# Minibinder design against a carboxymuconolactone decarboxylase family protein

The target was a carboxymuconolactone decarboxylase family protein from unclassified Planctomycetota. Its binding site was mostly helical, with hydrophobic side chains set among many arginines.

Target sequence: MERELIELTVFAVLGRWDDLAALRGRPGVRPDRRWREALLQTHLFAGFPRIVEAFGVLGRAGGLGQPDPDETLAEPDLPERGRALFDRIYGSRADRVRAELQGHHADFAAWVEGHAYGRVLTRPGLPAAQRELLAVAALTALGQDRQLASHARGAVACGADPEEVHGVVEAVAPHVDPHDLERARKVVARFAPLDGRQQP

Starting minibinder, 84 residues: RRYEDFDEDDLYIAFMMFLFFDEEDLRRWTIERLEDIADLFEALLEASAEGSGGFLSPEYREEFQEEYEYVLELLEEAREAERQ

In silico complex, binder last:
């Protein structure tokens, strides 16, 4: 099941449409809330045009099932929860990370915290740790080392075991070239270390 | 440098480690991890001093140097503790 969401994420962000359609067509695949939440967040990593196409491919290949009654949020914009999630992921360094983003552009920093965290990653239906593990899958596939570092650390901060982070990278391995995979392994070793923050 | 040349991706990862890890994180690290980050930080400082590294803006340079020196201090402390 978790592998299915990893493959969904990877094929969507890479634009691997035949693989995405084949995934949907596998015997026993029954898209549920977690499937839809996993797909929904992929636009954060691959952009709107790529993920519009992913929705189309899946729609033609069998659809995404029916939404749950509360899946369309009454309050889709939750800036306080977004701030809290951002603070949890970055810890005492959260303001340093905000300053770095603001140094790029103030509106972009606001969109990262407000949209990515306040609207998307705080959604119910998929736990924060699992959302971060799927972000690790997407960013490994895309070769995005800077963002991978952030979400590898974020997965652990949200409650994933470091072994789960490394396991996700290995699950993506068949879909990325060996050089990108080697870099991803170095990144997660540094940002989700197996011997890391578990000391008493 | 201890073993291999670091490429620009490694230097950027050094900058990311500076951004994300605080002193509490560093105090919990193994000697091996402290050696890794020390090597990376040294390489980034050297690249910055040559004027070719754009990763350390002026507002971070002093703070980064201080954090590098703290890493070296922690490394020495950890090595001393292991010898006892």
């Amino acid at each position: 099941m978790e592998r299915e969401l990893i493959e969904l994420t990877v094929f969507a962000v890479l634009g691997r449409w035949d693989d995405l359609a084949a995934l949907r067509g596998r015997p026993g695949v029954r898209p549920d809330r977690r499937w839809r939440e996993a797909l929904l967040q992929t636009h954060l990593f691959a952009g709107f045009p790529r993920i519009v196409e992913a929705f189309g491919v899946l729609g033609r290949a069998g659809g995404l099932g029916q939404p749950d009654p509360d899946e369309t949020l009454a309050e889709p914009d939750l800036p306080e929860r977004g701030r809290a999630l951002f603070d949890r992921i970055y810890g005492s360094r959260a303001d340093r990370v905000r300053a770095e983003l603001q140094g790029h552009h103030a509106d972009f920093a606001a969109w990262v915290e407000g949209h990515a965290y306040g609207r998307v990653l705080t959604r119910p239906g998929l736990p924060a740790a699992q959302r971060e593990l799927l972000a690790v899958a997407a960013l490994t596939a895309l070769g995005q080392d800077r963002q991978l570092a952030s979400h590898a650390r974020g997965a652990v901060a949200c409650g994933a075991d470091p072994e789960e982070v490394h396991g996700v990278v290995e699950a993506v391995a068949p879909h990325v070239d060996p050089h990108d995979l080697e870099r991803a392994r170095k990144v997660v070793a540094r940002f989700a270390p197996l011997d890391g923050r578990q000391q008493p | 440098r201890r073993y291999e040349d670091f490429d620009e991706d490694d230097l950027y990862i050094a900058f990311m480690m500076f951004l994300f890890f605080d002193e509490e994180d560093l105090r919990r690290w193994t000697i091996e991890r402290l050696e890794d980050i020390a090597d990376l930080f040294e390489a980034l400082l050297e690249a910055s001093a040559e004027g070719s590294g754009g990763f350390l803006s002026p507002e971070y340079r002093e703070e980064f140097q201080e954090e590098y020196e703290y890493v070296l201090e922690l490394l020495e402390e950890a090595r001393e503790a292991e010898r006892q």

All structures were modelled, and every binding outcome was predicted from the modelled interface rather than measured.

## 1. Phe15Asn

Phe15Asn, in binder helix 1, ranked about level with the starting design and was not kept. The phenylalanine had rested against target Glu100, whereas asparagine found no lasting partner, suggesting that this contact contributed little.

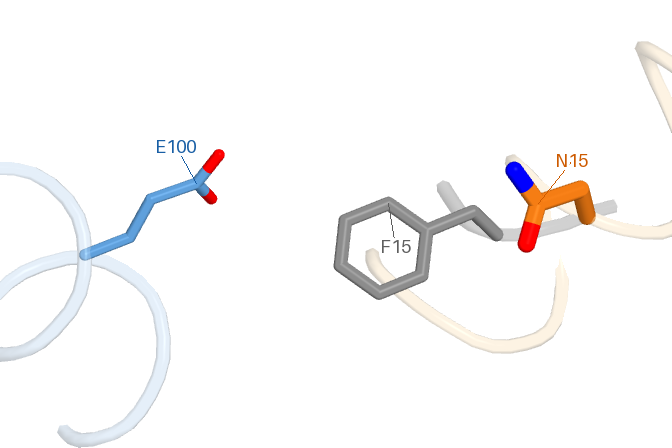
Phe15Asn beside target Glu100, with the old side chain gray, the new one orange and the target residue blue. Throughout, dashed lines are the polar contacts of just the one model drawn; only those that persist from model to model count as bonds in the text.

## 2. Asp9Phe

Asp9Phe, also in helix 1, scored above the starting design and became the running best. Aspartate had formed a salt bridge with target Arg183 but sat near the negative Asp145. Phenylalanine packed against both, plus target Lys186 and Val187. Relief of charge repulsion and broader packing probably outweighed the lost salt bridge.

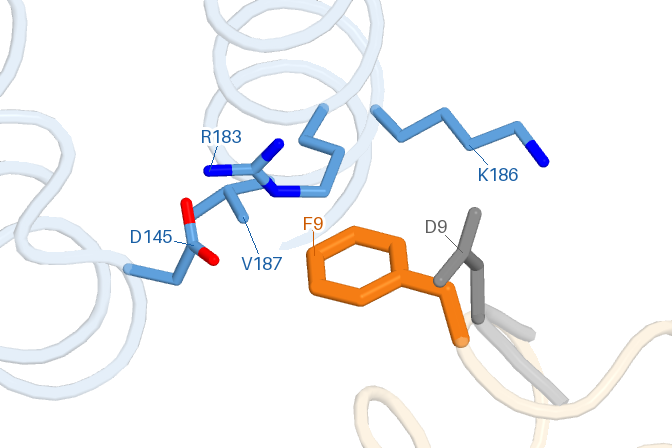
Asp9Phe with target Asp145, Arg183, Lys186 and Val187, the old binder superimposed on the new pose.

## 3. Glu67Gln

With Glu67Gln in helix 4, predicted affinity was higher, and the mutation was carried forward. A salt bridge to target Arg93 gave way to a glancing contact, while binder Phe20 gained a backbone hydrogen bond to target Arg153. The local contacts did not explain the gain.

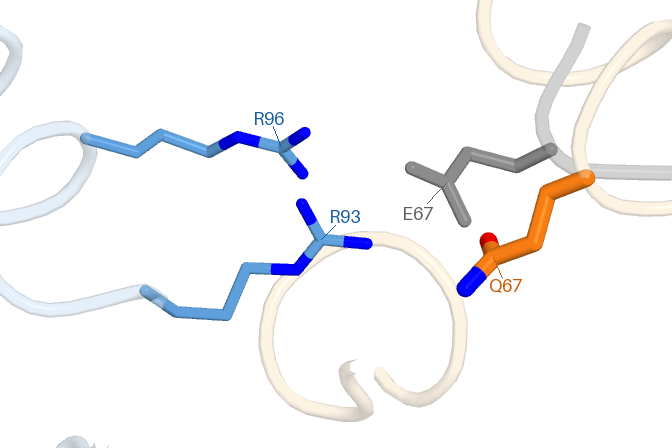
Glu67Gln near target Arg93 and Arg96.

## 4. Met16Gln

Met16Gln in helix 1 ranked far worse than the running best. Methionine had lain against target Arg146, Ala149 and Phe191, and the variant could not be placed reliably on the target. A polar amide was probably a poor match for this largely nonpolar patch.

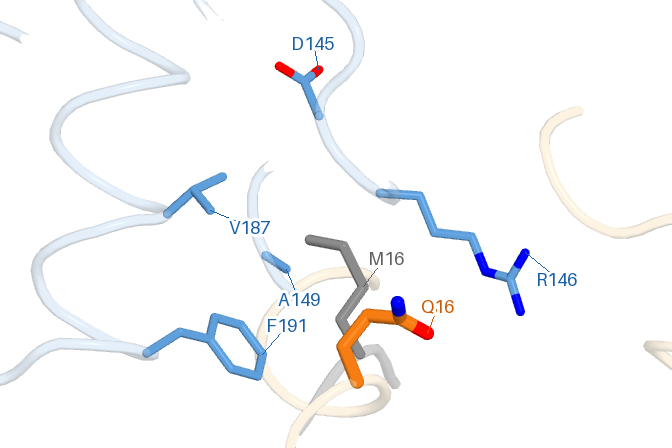
Met16Gln among target Asp145, Arg146, Ala149, Val187 and Phe191.

## 5. Met17Tyr

The helix 1 mutation Met17Tyr scored far below the running best. Tyrosine touched target Arg190 and Phe191, as methionine had. However, binder Met16 lost its contact with target Ala149, and binder Phe20 its backbone hydrogen bond to target Arg153. In these surroundings, the bulkier ring may have displaced its neighbours.

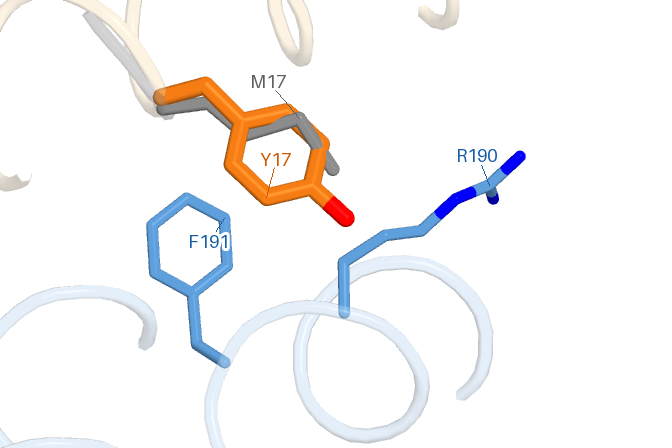
Met17Tyr beside target Arg190 and Phe191.

## 6. Phe18Tyr

Phe18Tyr in helix 1 was predicted to destabilize the complex relative to the running best. Both residues leaned on target Arg96 and made a backbone hydrogen bond to it. Hydrogen bonds from binder Trp29 to target Gln198 and binder Tyr60 to target Glu100 disappeared, so the hydroxyl's cost may have been indirect.

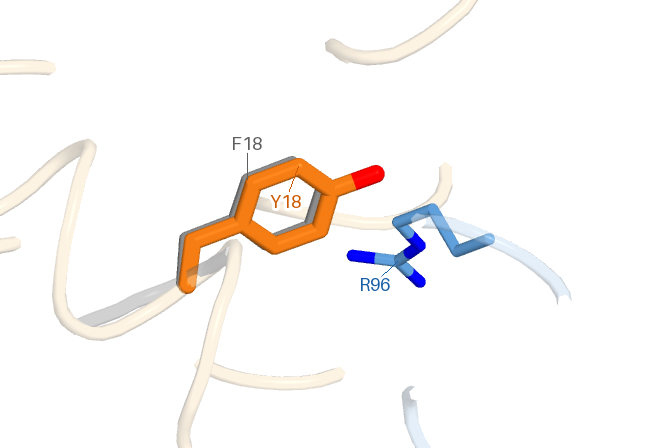
Phe18Tyr next to target Arg96.

## 7. Phe20Leu

Phe20Leu, at the end of helix 1, left predicted affinity about the same, and the running best stood. Leucine retained target Tyr90, Ala149 and Phe191 as partners but gave up Arg146, Ser150 and the backbone hydrogen bond to Arg153. A smaller hydrophobic side chain appeared sufficient.

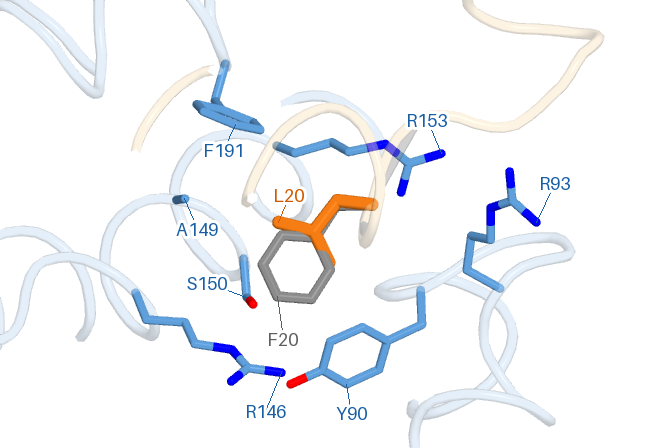
Phe20Leu with target residues including Tyr90, Ala149, Arg153 and Phe191.

## 8. Phe9Glu

Predicted affinity was far lower with Phe9Glu in helix 1. Glutamate formed a salt bridge with target Arg146 and still touched Arg183, but lost the ring's packing against Asp145, Lys186 and Val187. It also returned a negative charge to the vicinity of target Asp145, supporting the inference that acids suited this position poorly.

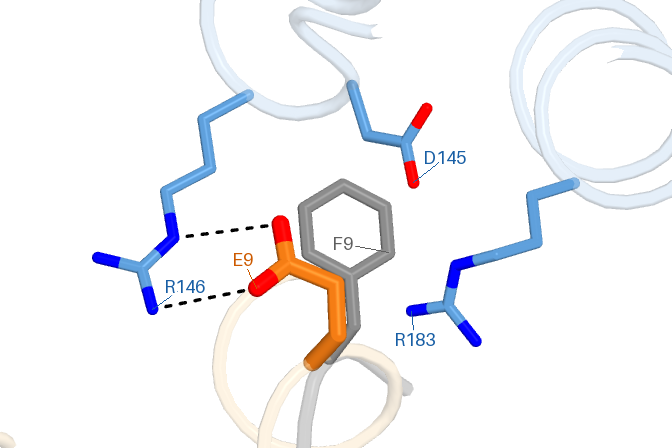
Phe9Glu with target Asp145, Arg146 and Arg183, the old binder superimposed on the new pose.

## 9. Met17Tyr/Phe55Leu

Met17Tyr/Phe55Leu ranked worse than the running best. Tyrosine kept methionine's contact with target Arg190 but not Phe191, and binder Met16 again parted from target Ala149. Binder position 55, in a loop, had no persistent target contact before or after, so the contacts left it unclear why the drop was milder than with Met17Tyr alone.

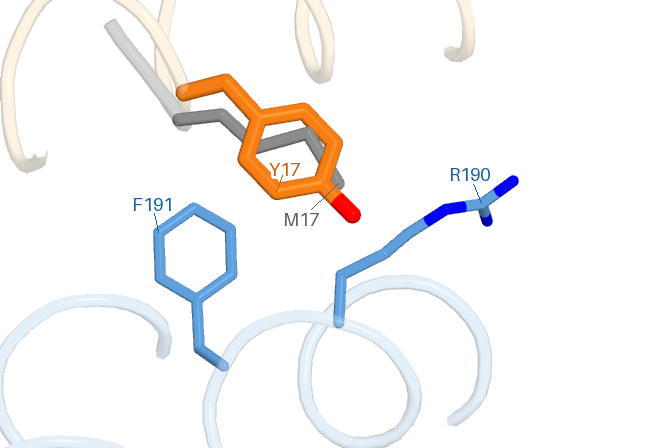
Met17Tyr with target Arg190 and Phe191.

## 10. Arg28Lys

Arg28Lys in helix 2 scored below the running best. Either residue placed a positive charge near target Arg197 and shared a main-chain hydrogen bond with target Gln198. These unchanged contacts did not account for the decline.

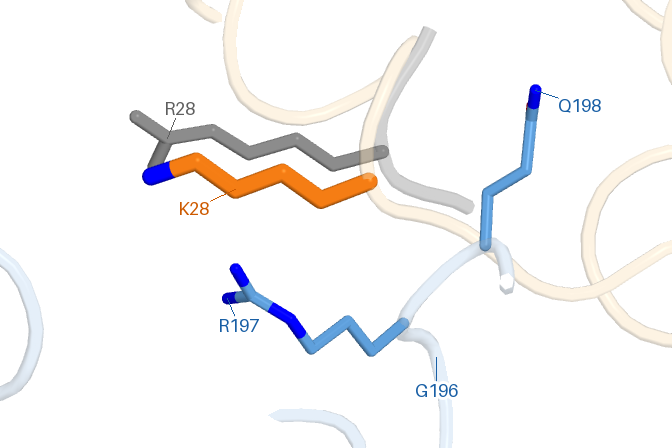
Arg28Lys near target Gly196, Arg197 and Gln198.

## 11. Ile13Ala

Ile13Ala in helix 1 was predicted to destabilize the complex greatly. Isoleucine had reached target Lys186 and Arg190, while alanine reached only Arg190. That arginine also traded a salt bridge with binder Asp36 for one with binder Asp10. A methyl group probably left too little bulk to cover the long stems of these basic residues.

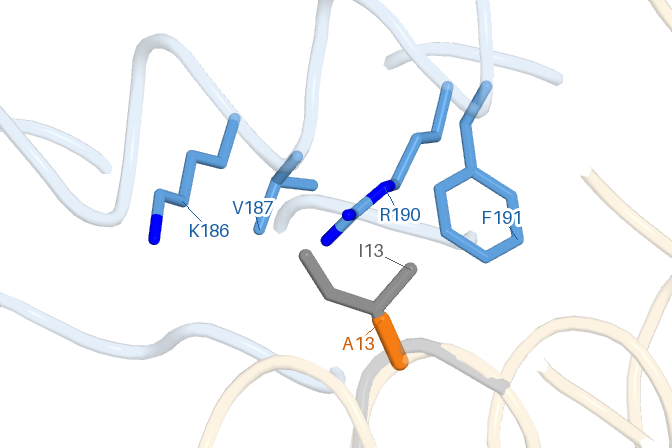
Ile13Ala facing target Lys186, Val187, Arg190 and Phe191.

## 12. Phe15Ile/Arg27Tyr

Phe15Ile/Arg27Tyr, in helices 1 and 2, ranked far worse than the running best. Binder position 15 lost a marginal contact with target Arg146. Binder Arg27 had made a backbone hydrogen bond to target Gln198, which tyrosine merely grazed. Packing of binder Met16, Leu19 and Phe20 also shifted, but neither mutation was tested alone, so the cause remained open.

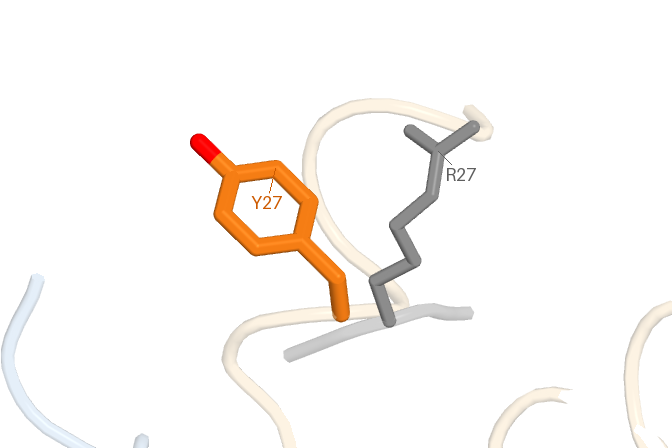
Arg27Tyr, with no target residue near enough to draw.

## 13. Leu19Ala/Asp22His

With Leu19Ala/Asp22His, predicted affinity was much lower, and no dependable binding geometry emerged. Binder Leu19 in helix 1 had contacted target Arg146, and Asp22 in the following loop had hydrogen-bonded to the side chain and backbone of target Ser92. Losing the packing, the hydrogen bonds or both could have been responsible.

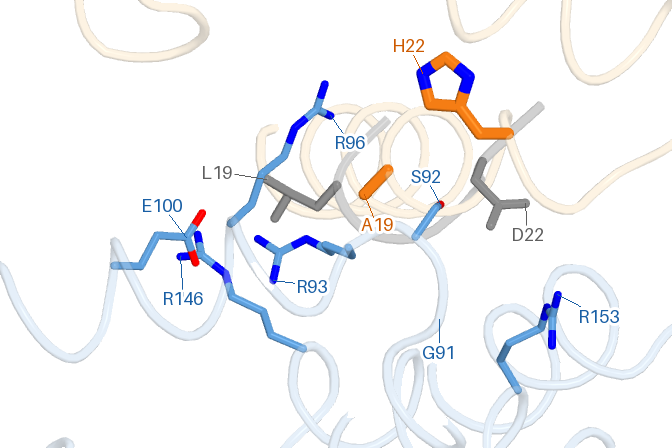
Leu19Ala/Asp22His with target residues including Ser92, Arg93, Arg96 and Arg146.

## 14. Tyr12Gly/Phe20Leu

Tyr12Gly/Phe20Leu, both in helix 1, scored above the running best and replaced it. Binder position 12 only brushed target Arg146 before and after. Leucine held target Tyr90, Ala149 and Phe191, released Arg146 and Ser150, and packed against Arg153 in place of a backbone hydrogen bond. Binder Ile13, Phe15 and Leu19 gained contacts with target Phe191, Glu100 and Arg96, respectively, while some contacts with target Lys186 vanished.

Since Phe20Leu alone had been neutral, the gain seemed to need Tyr12Gly, by itself or together with leucine. Helix 1 may have settled differently into the site.

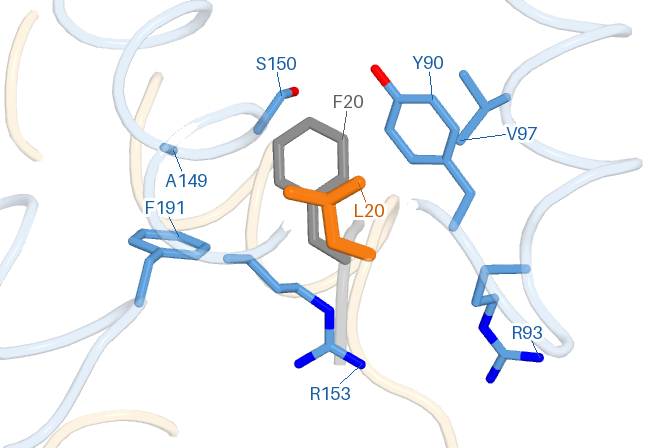
Phe20Leu amid target residues including Tyr90, Ala149, Arg153 and Phe191.

## 15. Met17Tyr

On the new running best, Met17Tyr made no appreciable difference to the ranking and was not kept. Tyrosine preserved methionine's contacts with target Arg190 and Phe191, and this time binder Met16 stayed against target Ala149. The smaller residues at binder positions 12 and 20 may have let the helix accommodate a previously costly ring.

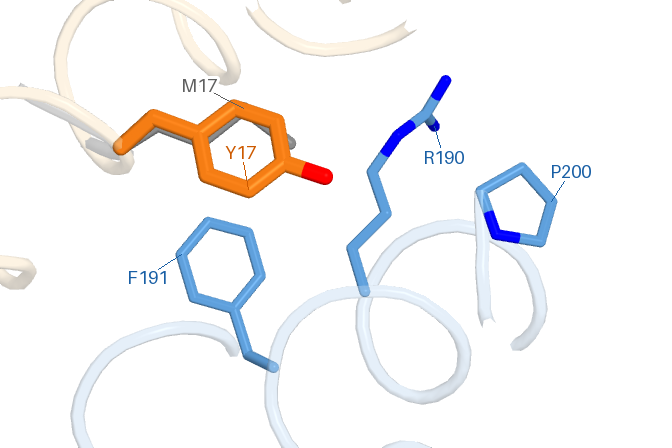
Met17Tyr near target Arg190, Phe191 and Pro200.

## 16. Phe21Leu/Asp22Arg

Phe21Leu/Asp22Arg, in the loop after helix 1, scored far below the running best. Leucine kept the backbone hydrogen bond to target Arg93 and the packing against Phe191, but lost Arg153. Arginine gave up aspartate's hydrogen bond to target Ser92 and brought positive charge close to target Arg153. Repulsion was a plausible contributor, although the two mutations' effects could not be separated.

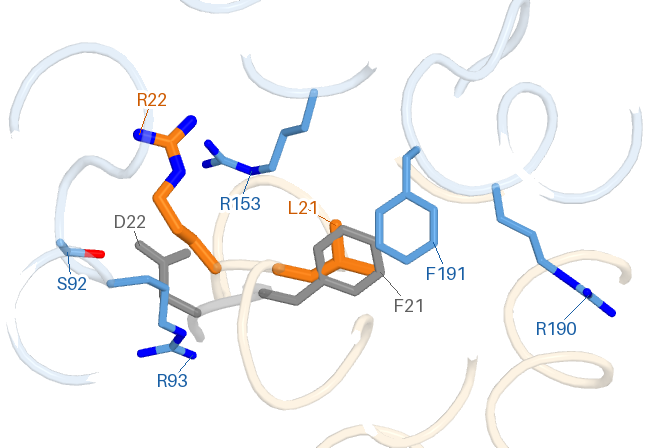
Phe21Leu/Asp22Arg with target Ser92, Arg93, Arg153, Arg190 and Phe191.

## 17. Phe18Met/Gln67Asp

Phe18Met/Gln67Asp, in helices 1 and 4, ranked worse than the running best. Methionine retained the backbone hydrogen bond to target Arg96 without the ring's packing. Aspartate replaced glutamine's hydrogen bond to that arginine with salt bridges to target Arg93 and Arg96. Neither mutation could be singled out, but the new salt bridges brought no net benefit.

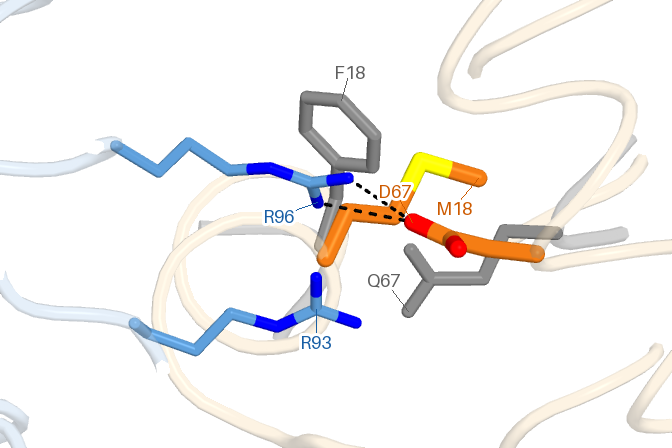
Phe18Met/Gln67Asp beside target Arg93 and Arg96.

## The final design

Variant 14 was the best overall. It carried Asp9Phe/Tyr12Gly/Phe20Leu/Glu67Gln, ranked far better than the starting design and had a confidently predicted interface.

Final sequence: RRYEDFDEFDLGIAFMMFLLFDEEDLRRWTIERLEDIADLFEALLEASAEGSGGFLSPEYREEFQEQYEYVLELLEEAREAERQ

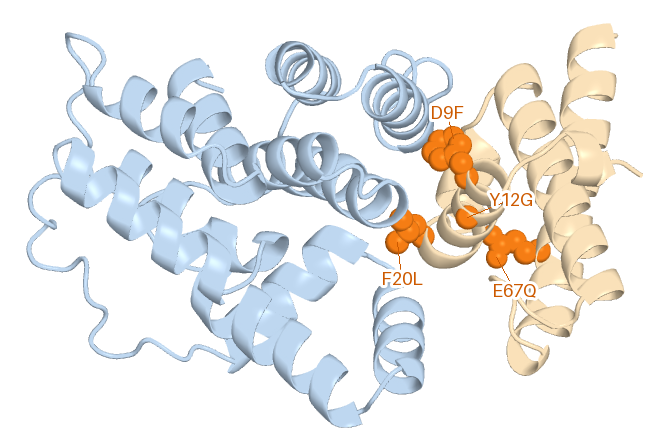
The whole final complex, with the target pale blue, the binder pale orange and side chains that differ from the start as orange spheres.

## What the target wants from a binder

The predictions favored a hydrophobic helix 1 as the core of the interface. It placed Phe9 against target Asp145 and Val187, a residue larger than alanine at 13, and Met16 against target Ala149 and Phe191. Phenylalanine was preferred to tyrosine at binder position 18. Position 20 accepted phenylalanine or leucine, with leucine plus Gly12 ranking best, and only that background tolerated tyrosine in place of Met17.

Around this core, the favored binder had neutral Gln67 near target Arg96 and retained Arg28. It also kept Leu19, Phe21 and the Asp22 hydrogen bond to target Ser92, although these were tested only in double mutants. Binder Asp25, Asp36 and Glu63 paired with target arginines but were never varied.

The predictions disfavored an acid at binder position 9, a polar amide at 16 and, less certainly, a positive charge at 22. Despite the site's many arginines, they did not reward trading hydrophobic packing for a salt bridge.